Designing a minibinder for a Halobacterial output domain

The target is a Halobacterial output domain-containing protein from Pseudoalteromonas.

Target sequence: MEVRFEKTSIITLESLREPVLSEVSDALYALQAAPNIEALVSVLGDDVELVDDMHFNIAIKLNYQHVAACLKVELKNNEEVIVTLNSYD

Starting minibinder: MSKRKKLSAEEELRLLMEDFDEMLEAWNKGEEGLPAGKHYPGMVYSKKGLEIYIKKLKKRAKTKEAKKLLKEFEKKVKEYIKSLDEEMNQ

Here is the predicted structure of the unmutated complex.
Amino acid sequence: MEVRFEKTSIITLESLREPVLSEVSDALYALQAAPNIEALVSVLGDDVELVDDMHFNIAIKLNYQHVAACLKVELKNNEEVIVTLNSYD
Amino acid sequence: MSKRKKLSAEEELRLLMEDFDEMLEAWNKGEEGLPAGKHYPGMVYSKKGLEIYIKKLKKRAKTKEAKKLLKEFEKKVKEYIKSLDEEMNQ
Repeated sequence: MEVRFEKTSIITLESLREPVLSEVSDALYALQAAPNIEALVSVLGDDVELVDDMHFNIAIKLNYQHVAACLKVELKNNEEVIVTLNSYD
Repeated sequence: MSKRKKLSAEEELRLLMEDFDEMLEAWNKGEEGLPAGKHYPGMVYSKKGLEIYIKKLKKRAKTKEAKKLLKEFEKKVKEYIKSLDEEMNQ
């Protein structure tokens, strides 16, 4: 899918430390590589939370249990998404 | 994941510059959504991401061409970071 990162989230991205920053990059890579949501779920599993027809979240987990950040994804159409980033730390 | 194939410093730098140039074009147009990057997604938006890769490439850039490209990239990055700091009121 074509991924656009909302520029207001850059401040949140600056606050992240490794390994969380690298995990965000890996999640964006998976989102970009996936042709659709079903393909994304096949790669990321339960890290993907479906919210409604146009929205889903990708959990950024540290140590498999702690959700350190979240990518909030809005489907603009079948091939284009806009992403915001929330930090929980 | 992005490191499955070994790349030279020059090759990696060209890919990073490709991602950065696409992002920078959207930034200069005032677009609210920035491209994620084809090769290093999420790493060209921030000072931290860019500094990580510049530091790695400085250690590996051995040829005159790689050093020239890196210097050119660093100049563009400094201008972007200044613009980013001004917009984000930092």

All structures and binding effects described here come from computation, and none has been measured.

What does Leu34Arg + Gly37Asn + Ser46Thr do to the starting design, our first reference? The binder's Leu34 pairs its backbone with target Phe5 and rests against Lys7 and Ile10. Gly37 hydrogen-bonds through its backbone to target Gln32, and Ser46 touches target Glu14.

Prediction: A large loss, with no reliable bound structure to inspect. Arginine may sit badly near the target's positive Lys7, but any of the swaps could be responsible.

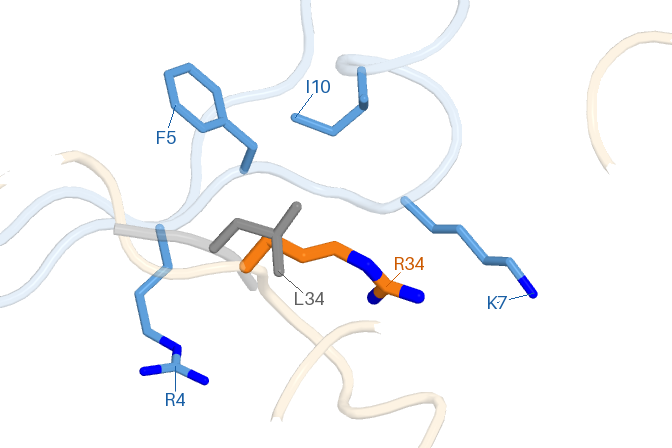
Leu34Arg near target Phe5, Lys7 and Ile10, with the old side chain gray, the new one orange and target residues blue. Dashes in these pictures mark polar contacts in a single prediction; only those that persist from model to model count as bonds in the text.

How does Ser46Asn + Lys47Arg fare? Both binder residues meet the target's Glu14, Ser46 by packing and Lys47 by a backbone hydrogen bond.

Prediction: Binding is stronger, and this variant becomes the reference. Asn46 hydrogen-bonds to the backbone of target Leu13, Glu14 and Leu16 and touches Leu21, while Arg47 adds packing and a salt bridge with Glu14. The asparagine amide seems suited to the exposed backbone where a target helix ends, though either swap may contribute.

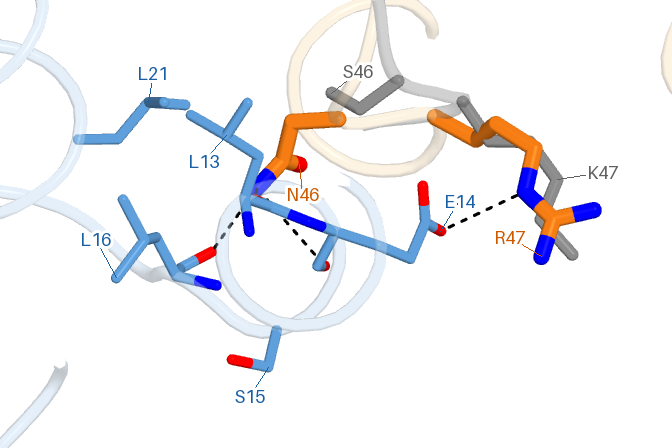
Ser46Asn and Lys47Arg beside target Leu13, Glu14, Leu16 and Leu21.

What about Leu34Asn + Arg47Asn + Lys48Ala? Leu34 meets target Phe5 and Ile10, Arg47 holds target Glu14, and Lys48 lies near the target's similarly charged Arg17.

Prediction: Binding is essentially unchanged, so the reference stays. Asn34 preserves leucine's contacts, Asn47 trades the salt bridge for a hydrogen bond, and Ala48 makes no lasting contact. Relief of charge repulsion may offset the lost bridge.

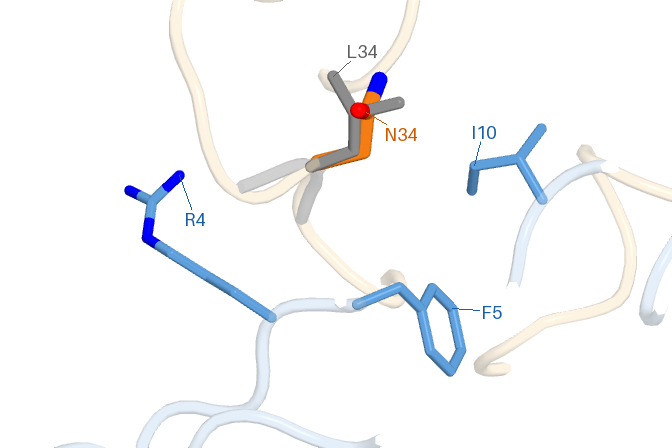
Leu34Asn with target Arg4, Phe5 and Ile10.

What follows from Pro35Met + Pro41Trp? Pro35 only grazes the target strand from Val3 to Phe5. Pro41 nestles against Leu28, Tyr29 and Gln32 of a target helix, with a backbone hydrogen bond to Ser25.

Prediction: This is a far poorer predicted binder, and it is dropped. The binder shifts on the target: Met35 reaches Phe5, but Trp41 retains only Tyr29, and binder Glu31 loses its salt bridge to target Arg4. Tryptophan may be too bulky here, and losing prolines may loosen the chain.

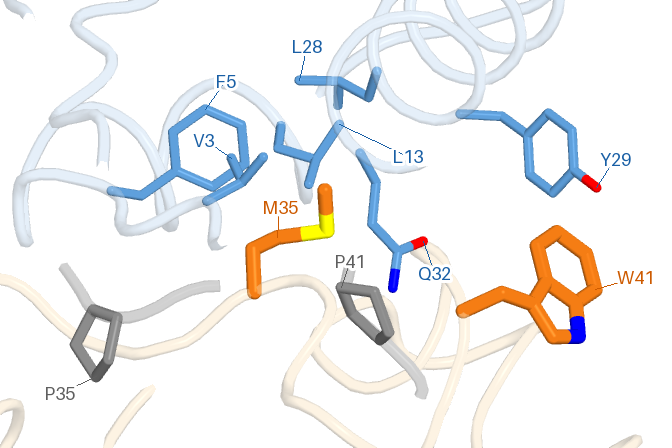
Pro41Trp and Pro35Met near target Phe5, Leu28 and Tyr29, with the old binder laid onto the new pose.

Where does Glu32Arg + Gly37Gln + Pro41Arg lead? In the reference, Glu32 forms a salt bridge with target Lys7, Gly37 bonds to target Gln32, and Pro41 sits on the target helix.

Prediction: Binding is greatly reduced, and the reference stands. Arg32 merely rests against Lys7, Gln37 keeps the backbone bond, and Arg41 has no stable hold on the target. A long, charged side chain probably cannot reproduce proline's compact, nonpolar fit.

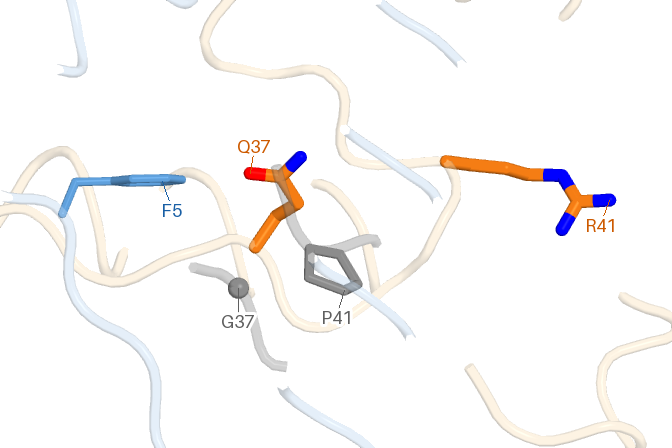
Pro41Arg and Gly37Gln with target Phe5, the old binder laid onto the new pose.

What is the effect of Leu34Phe + Lys38Leu + Pro41Asn + Arg47Leu? On the target, Leu34 meets Phe5 and Ile10, Lys38 makes a backbone bond to Gln32, Pro41 lies against the helix, and Arg47 pairs with Glu14.

Prediction: These swaps sharply diminish predicted binding and are discarded. No dependable complex emerges. Removing Pro41 is again a suspect, as is putting a nonpolar leucine beside the target's acidic Glu14.

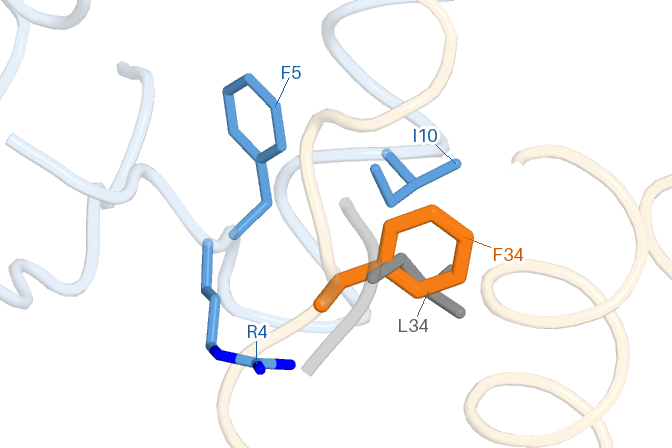
Leu34Phe beside target Arg4, Phe5 and Ile10.

What does Gly33Gln do alone? Gly33, in the binder's strand, offers just a backbone hydrogen bond to target Arg4.

Prediction: A gain, giving a new reference. Gln33 keeps that bond and reaches target Ile82, while binder Met88 settles against target Ile11. This swap earns the credit itself, probably because it covers more target surface and suits a strand better than flexible glycine does.

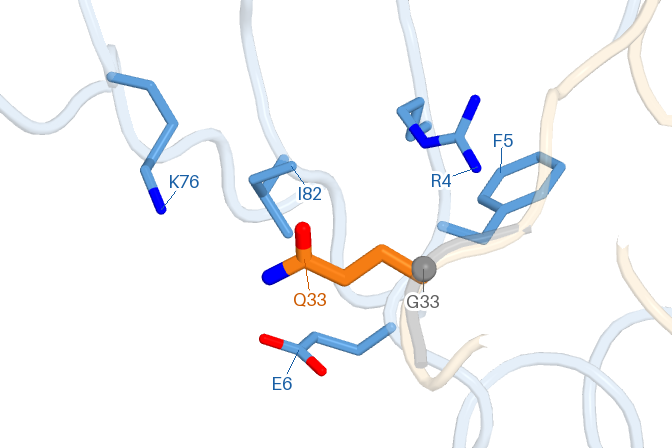
Gly33Gln among target Arg4, Phe5, Glu6, Lys76 and Ile82.

How does Arg4Lys + Glu32Arg + Leu34Phe + Asn89Phe compare? The binder's Arg4 touches target Tyr29, Glu32 pairs its backbone with target Lys7, and Leu34 meets target Phe5 and Ile10. Asn89 has no regular partner.

Prediction: This variant is a better predicted binder and takes over as the reference. Arg32 and Phe34 keep the backbone pairing, Phe34 adds packing on target Lys7, and Phe89 lies against target Ile11 and Glu14. Lys4 lets go of the target, and binder Glu31 loses its salt bridge. Broader nonpolar contact may outweigh these losses. Arg32 and Phe34 each appeared in an earlier losing variant, which points further suspicion at the accompanying Pro41 swaps.

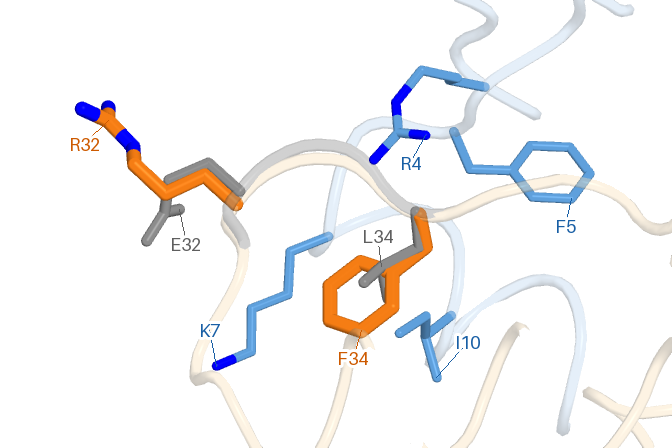
Leu34Phe and Glu32Arg with target Arg4, Phe5, Lys7 and Ile10.

What comes of Met43Tyr + Lys48Pro + Gly49Phe? Met43 rests on target Leu21, Gly49 brushes the same residue, and Lys48 remains near the target's positive Arg17.

Prediction: Binding is improved, and these swaps carry forward into the reference. Tyr43 spans target Leu21 and Ser25, and Pro48 packs against Arg17, while Phe49 hardly engages the target. Wider coverage and the removal of a repelling charge are plausible causes, though neither is tested alone.

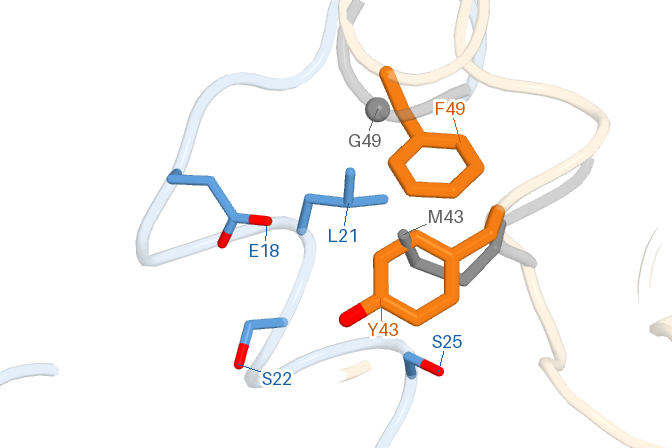
Met43Tyr and Gly49Phe near target Glu18, Leu21, Ser22 and Ser25.

And Ala36Glu + Tyr43Leu + Leu84Val? Ala36 pairs its backbone with target Val3 and tucks against Val3 and Phe5. Tyr43 covers target Leu21 and Ser25, and Leu84 skims target Ile10 and Glu14.

Prediction: Binding is much weaker, with no trustworthy pose, so the reference is retained. A charged glutamate probably fits alanine's small nonpolar site poorly, although the other swaps may also hurt.

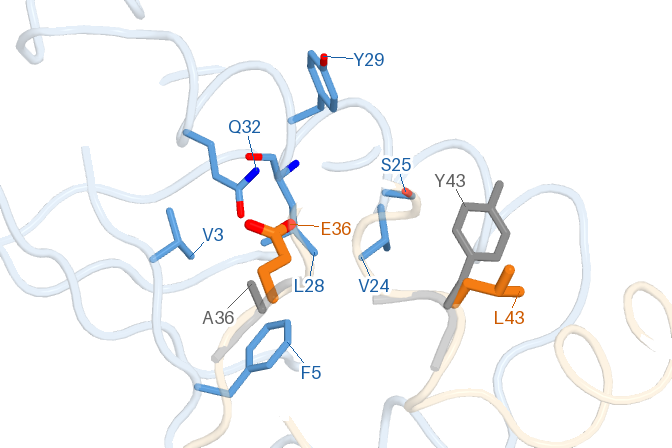
Ala36Glu and Tyr43Leu near target Val3, Phe5 and Ser25, with the variant laid onto the earlier design's pose.

What happens with Lys3Asn + Pro35Tyr + Tyr43Leu? The binder's Lys3 forms a salt bridge with target Asp26, Pro35 lightly touches the target strand, and Tyr43 lies over target Leu21 and Ser25.

Prediction: A heavy loss, and the variant is set aside. Asn3 gives up the bridge, Leu43 keeps tyrosine's partners, and Tyr35 meets target Glu2 and Arg4. Binder Gln33 loses its backbone bond to Arg4, hinting that the strand is disturbed without its proline.

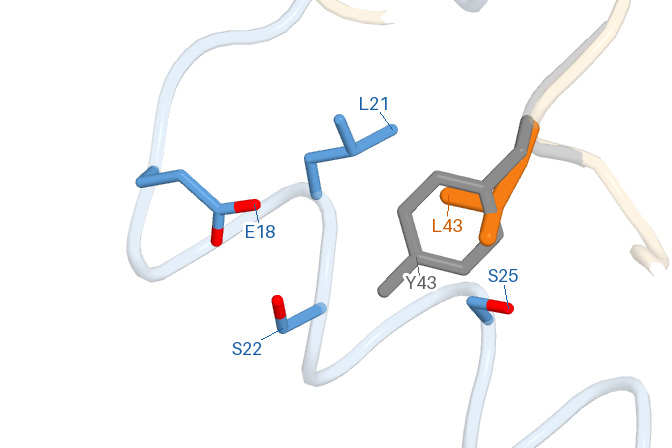
Tyr43Leu beside target Glu18, Leu21, Ser22 and Ser25.

How does the design respond to Arg32Phe + Gly37Ser + Met88Asn? Arg32 and Gly37 make backbone bonds to target Lys7 and Gln32, respectively, and Met88 leans on target Ile11.

Prediction: The swaps are predicted to diminish binding greatly and are not kept. Both backbone bonds survive, but Asn88 only skims target Ile11 and Glu14. Lost nonpolar packing may matter, and the loop may need glycine's flexibility at 37, though the contacts explain little of so large a drop.

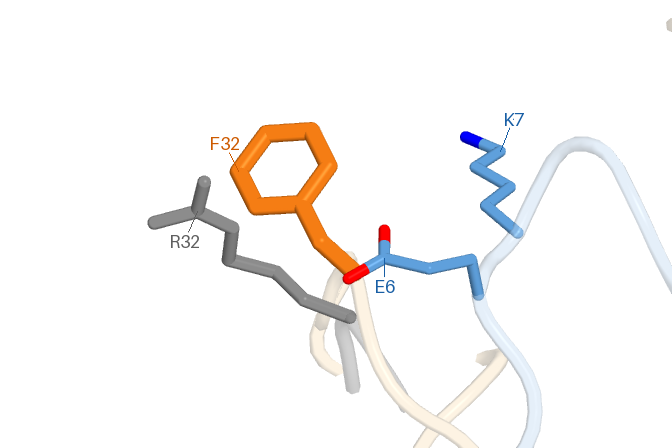
Arg32Phe with target Glu6 and Lys7.

What does Phe34Ile + Pro35Gly change? Phe34 pairs with target Phe5 and covers Lys7 and Ile10, while Pro35 sits at the fringe of the target strand.

Prediction: Binding is far weaker, leaving the reference in place. Ile34 keeps the same partners, Gly35 stays marginal, and binder Arg32 and Gln33 even gain polar contacts with target Glu6. The contacts do not explain the result; glycine may make the strand too flexible.

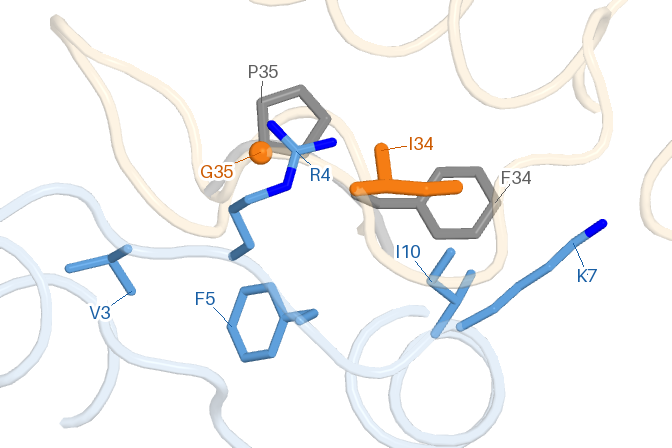
Phe34Ile and Pro35Gly along target Val3, Arg4, Phe5, Lys7 and Ile10.

What of Phe34Ser + Tyr40Asn + Pro48Trp + Leu84Ile? On the target, Phe34 meets Phe5, Lys7 and Ile10, and Pro48 rests on Arg17. Tyr40 just brushes Ser25, as Leu84 does Ile10 and Glu14.

Prediction: A much poorer binder results, without a credible pose, and it goes no further. Tryptophan may crowd target Arg17, or the swaps may upset the binder's fold. Polarity at 34 is a doubtful explanation by itself, since asparagine was tolerated there.

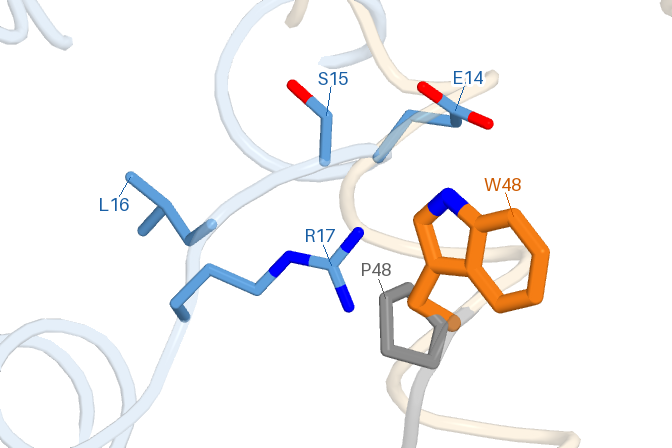
Pro48Trp near target Glu14, Ser15, Leu16 and Arg17, with the variant laid onto the earlier design's pose.

What is the effect of Glu31Gln + Pro35Lys? Glu31 makes only slight contact with target Lys7, and Pro35 with target Val3, Arg4 and Phe5.

Prediction: Another large loss, with no convincing complex, so the reference holds. Both swaps make the binder more positive near the target's Arg4 and Lys7. Every variant lacking Pro35 has also fared badly, suggesting that its rigid ring shapes the strand.

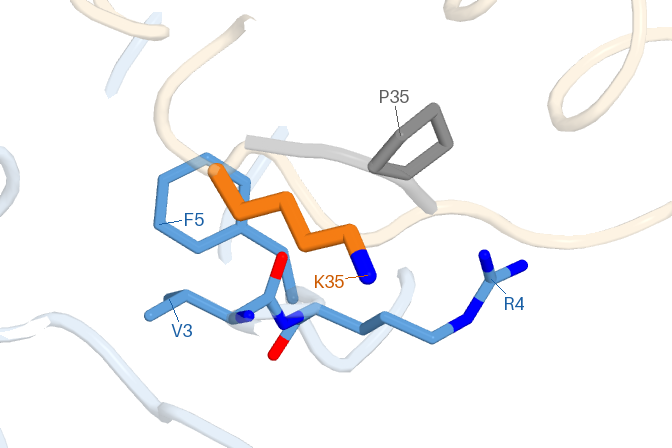
Pro35Lys near target Val3, Arg4 and Phe5, with the variant laid onto the earlier design's pose.

How does Lys3Gly + Arg32Lys + Phe34Leu fare? Lys3 bridges to target Asp26, Arg32 pairs with target Lys7, and Phe34 meets target Phe5, Lys7 and Ile10.

Prediction: Binding is about the same, and the reference is kept. Lys32 and Leu34 preserve the backbone pairing, although Leu34 no longer touches Lys7. Gly3 forfeits the salt bridge, which therefore seems dispensable.

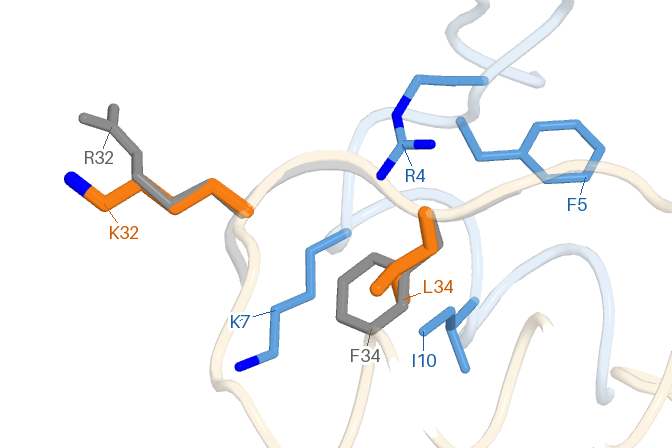
Phe34Leu and Arg32Lys with target Arg4, Phe5, Lys7 and Ile10.

The best design overall is this last reference, with far stronger predicted binding than the start and a confidently modelled interface. It carries Arg4Lys + Glu32Arg + Gly33Gln + Leu34Phe + Met43Tyr + Ser46Asn + Lys47Arg + Lys48Pro + Gly49Phe + Asn89Phe.

Final sequence: MSKKKKLSAEEELRLLMEDFDEMLEAWNKGERQFPAGKHYPGYVYNRPFLEIYIKKLKKRAKTKEAKKLLKEFEKKVKEYIKSLDEEMFQ

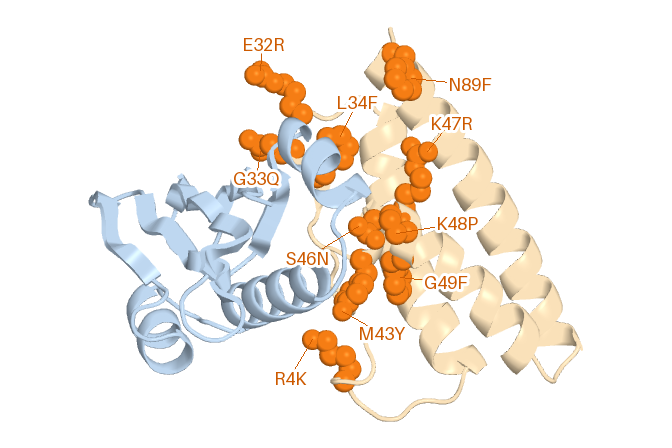
The whole final complex, with the target pale blue, the binder pale orange and side chains that differ from the start as orange spheres.

What does this target want from a binder? The predictions favor backbone pairing between binder positions 32 to 36 and the target stretch from Val3 to Lys7. Glutamine at 33 helps, apparently by reaching target Ile82. Phenylalanine or leucine serves at 34, and small, nonpolar Ala36 fits against target Val3 and Phe5.

Along the target's helices, the predictions favor compact Pro41 against Leu28 and Tyr29, and aromatic Tyr43 over Leu21 and Ser25. Binder Trp27, Tyr45 and Met88 supply nonpolar cover around target Ile10, Ile11 and Leu13, and binder Glu87 pairs with target Lys7. At the end of that target helix, the favored pattern is asparagine at 46 to bond with exposed backbone, arginine or another hydrogen-bonding residue at 47 for Glu14, and a small, uncharged residue at 48 beside Arg17.

The predictions argue against replacing binder Pro35, Gly37 or Pro41, and more tentatively against a charge at 36 or leucine at 43. Each of these changes came with other swaps, so no individual cost is established, but every variant containing one shows a large predicted loss.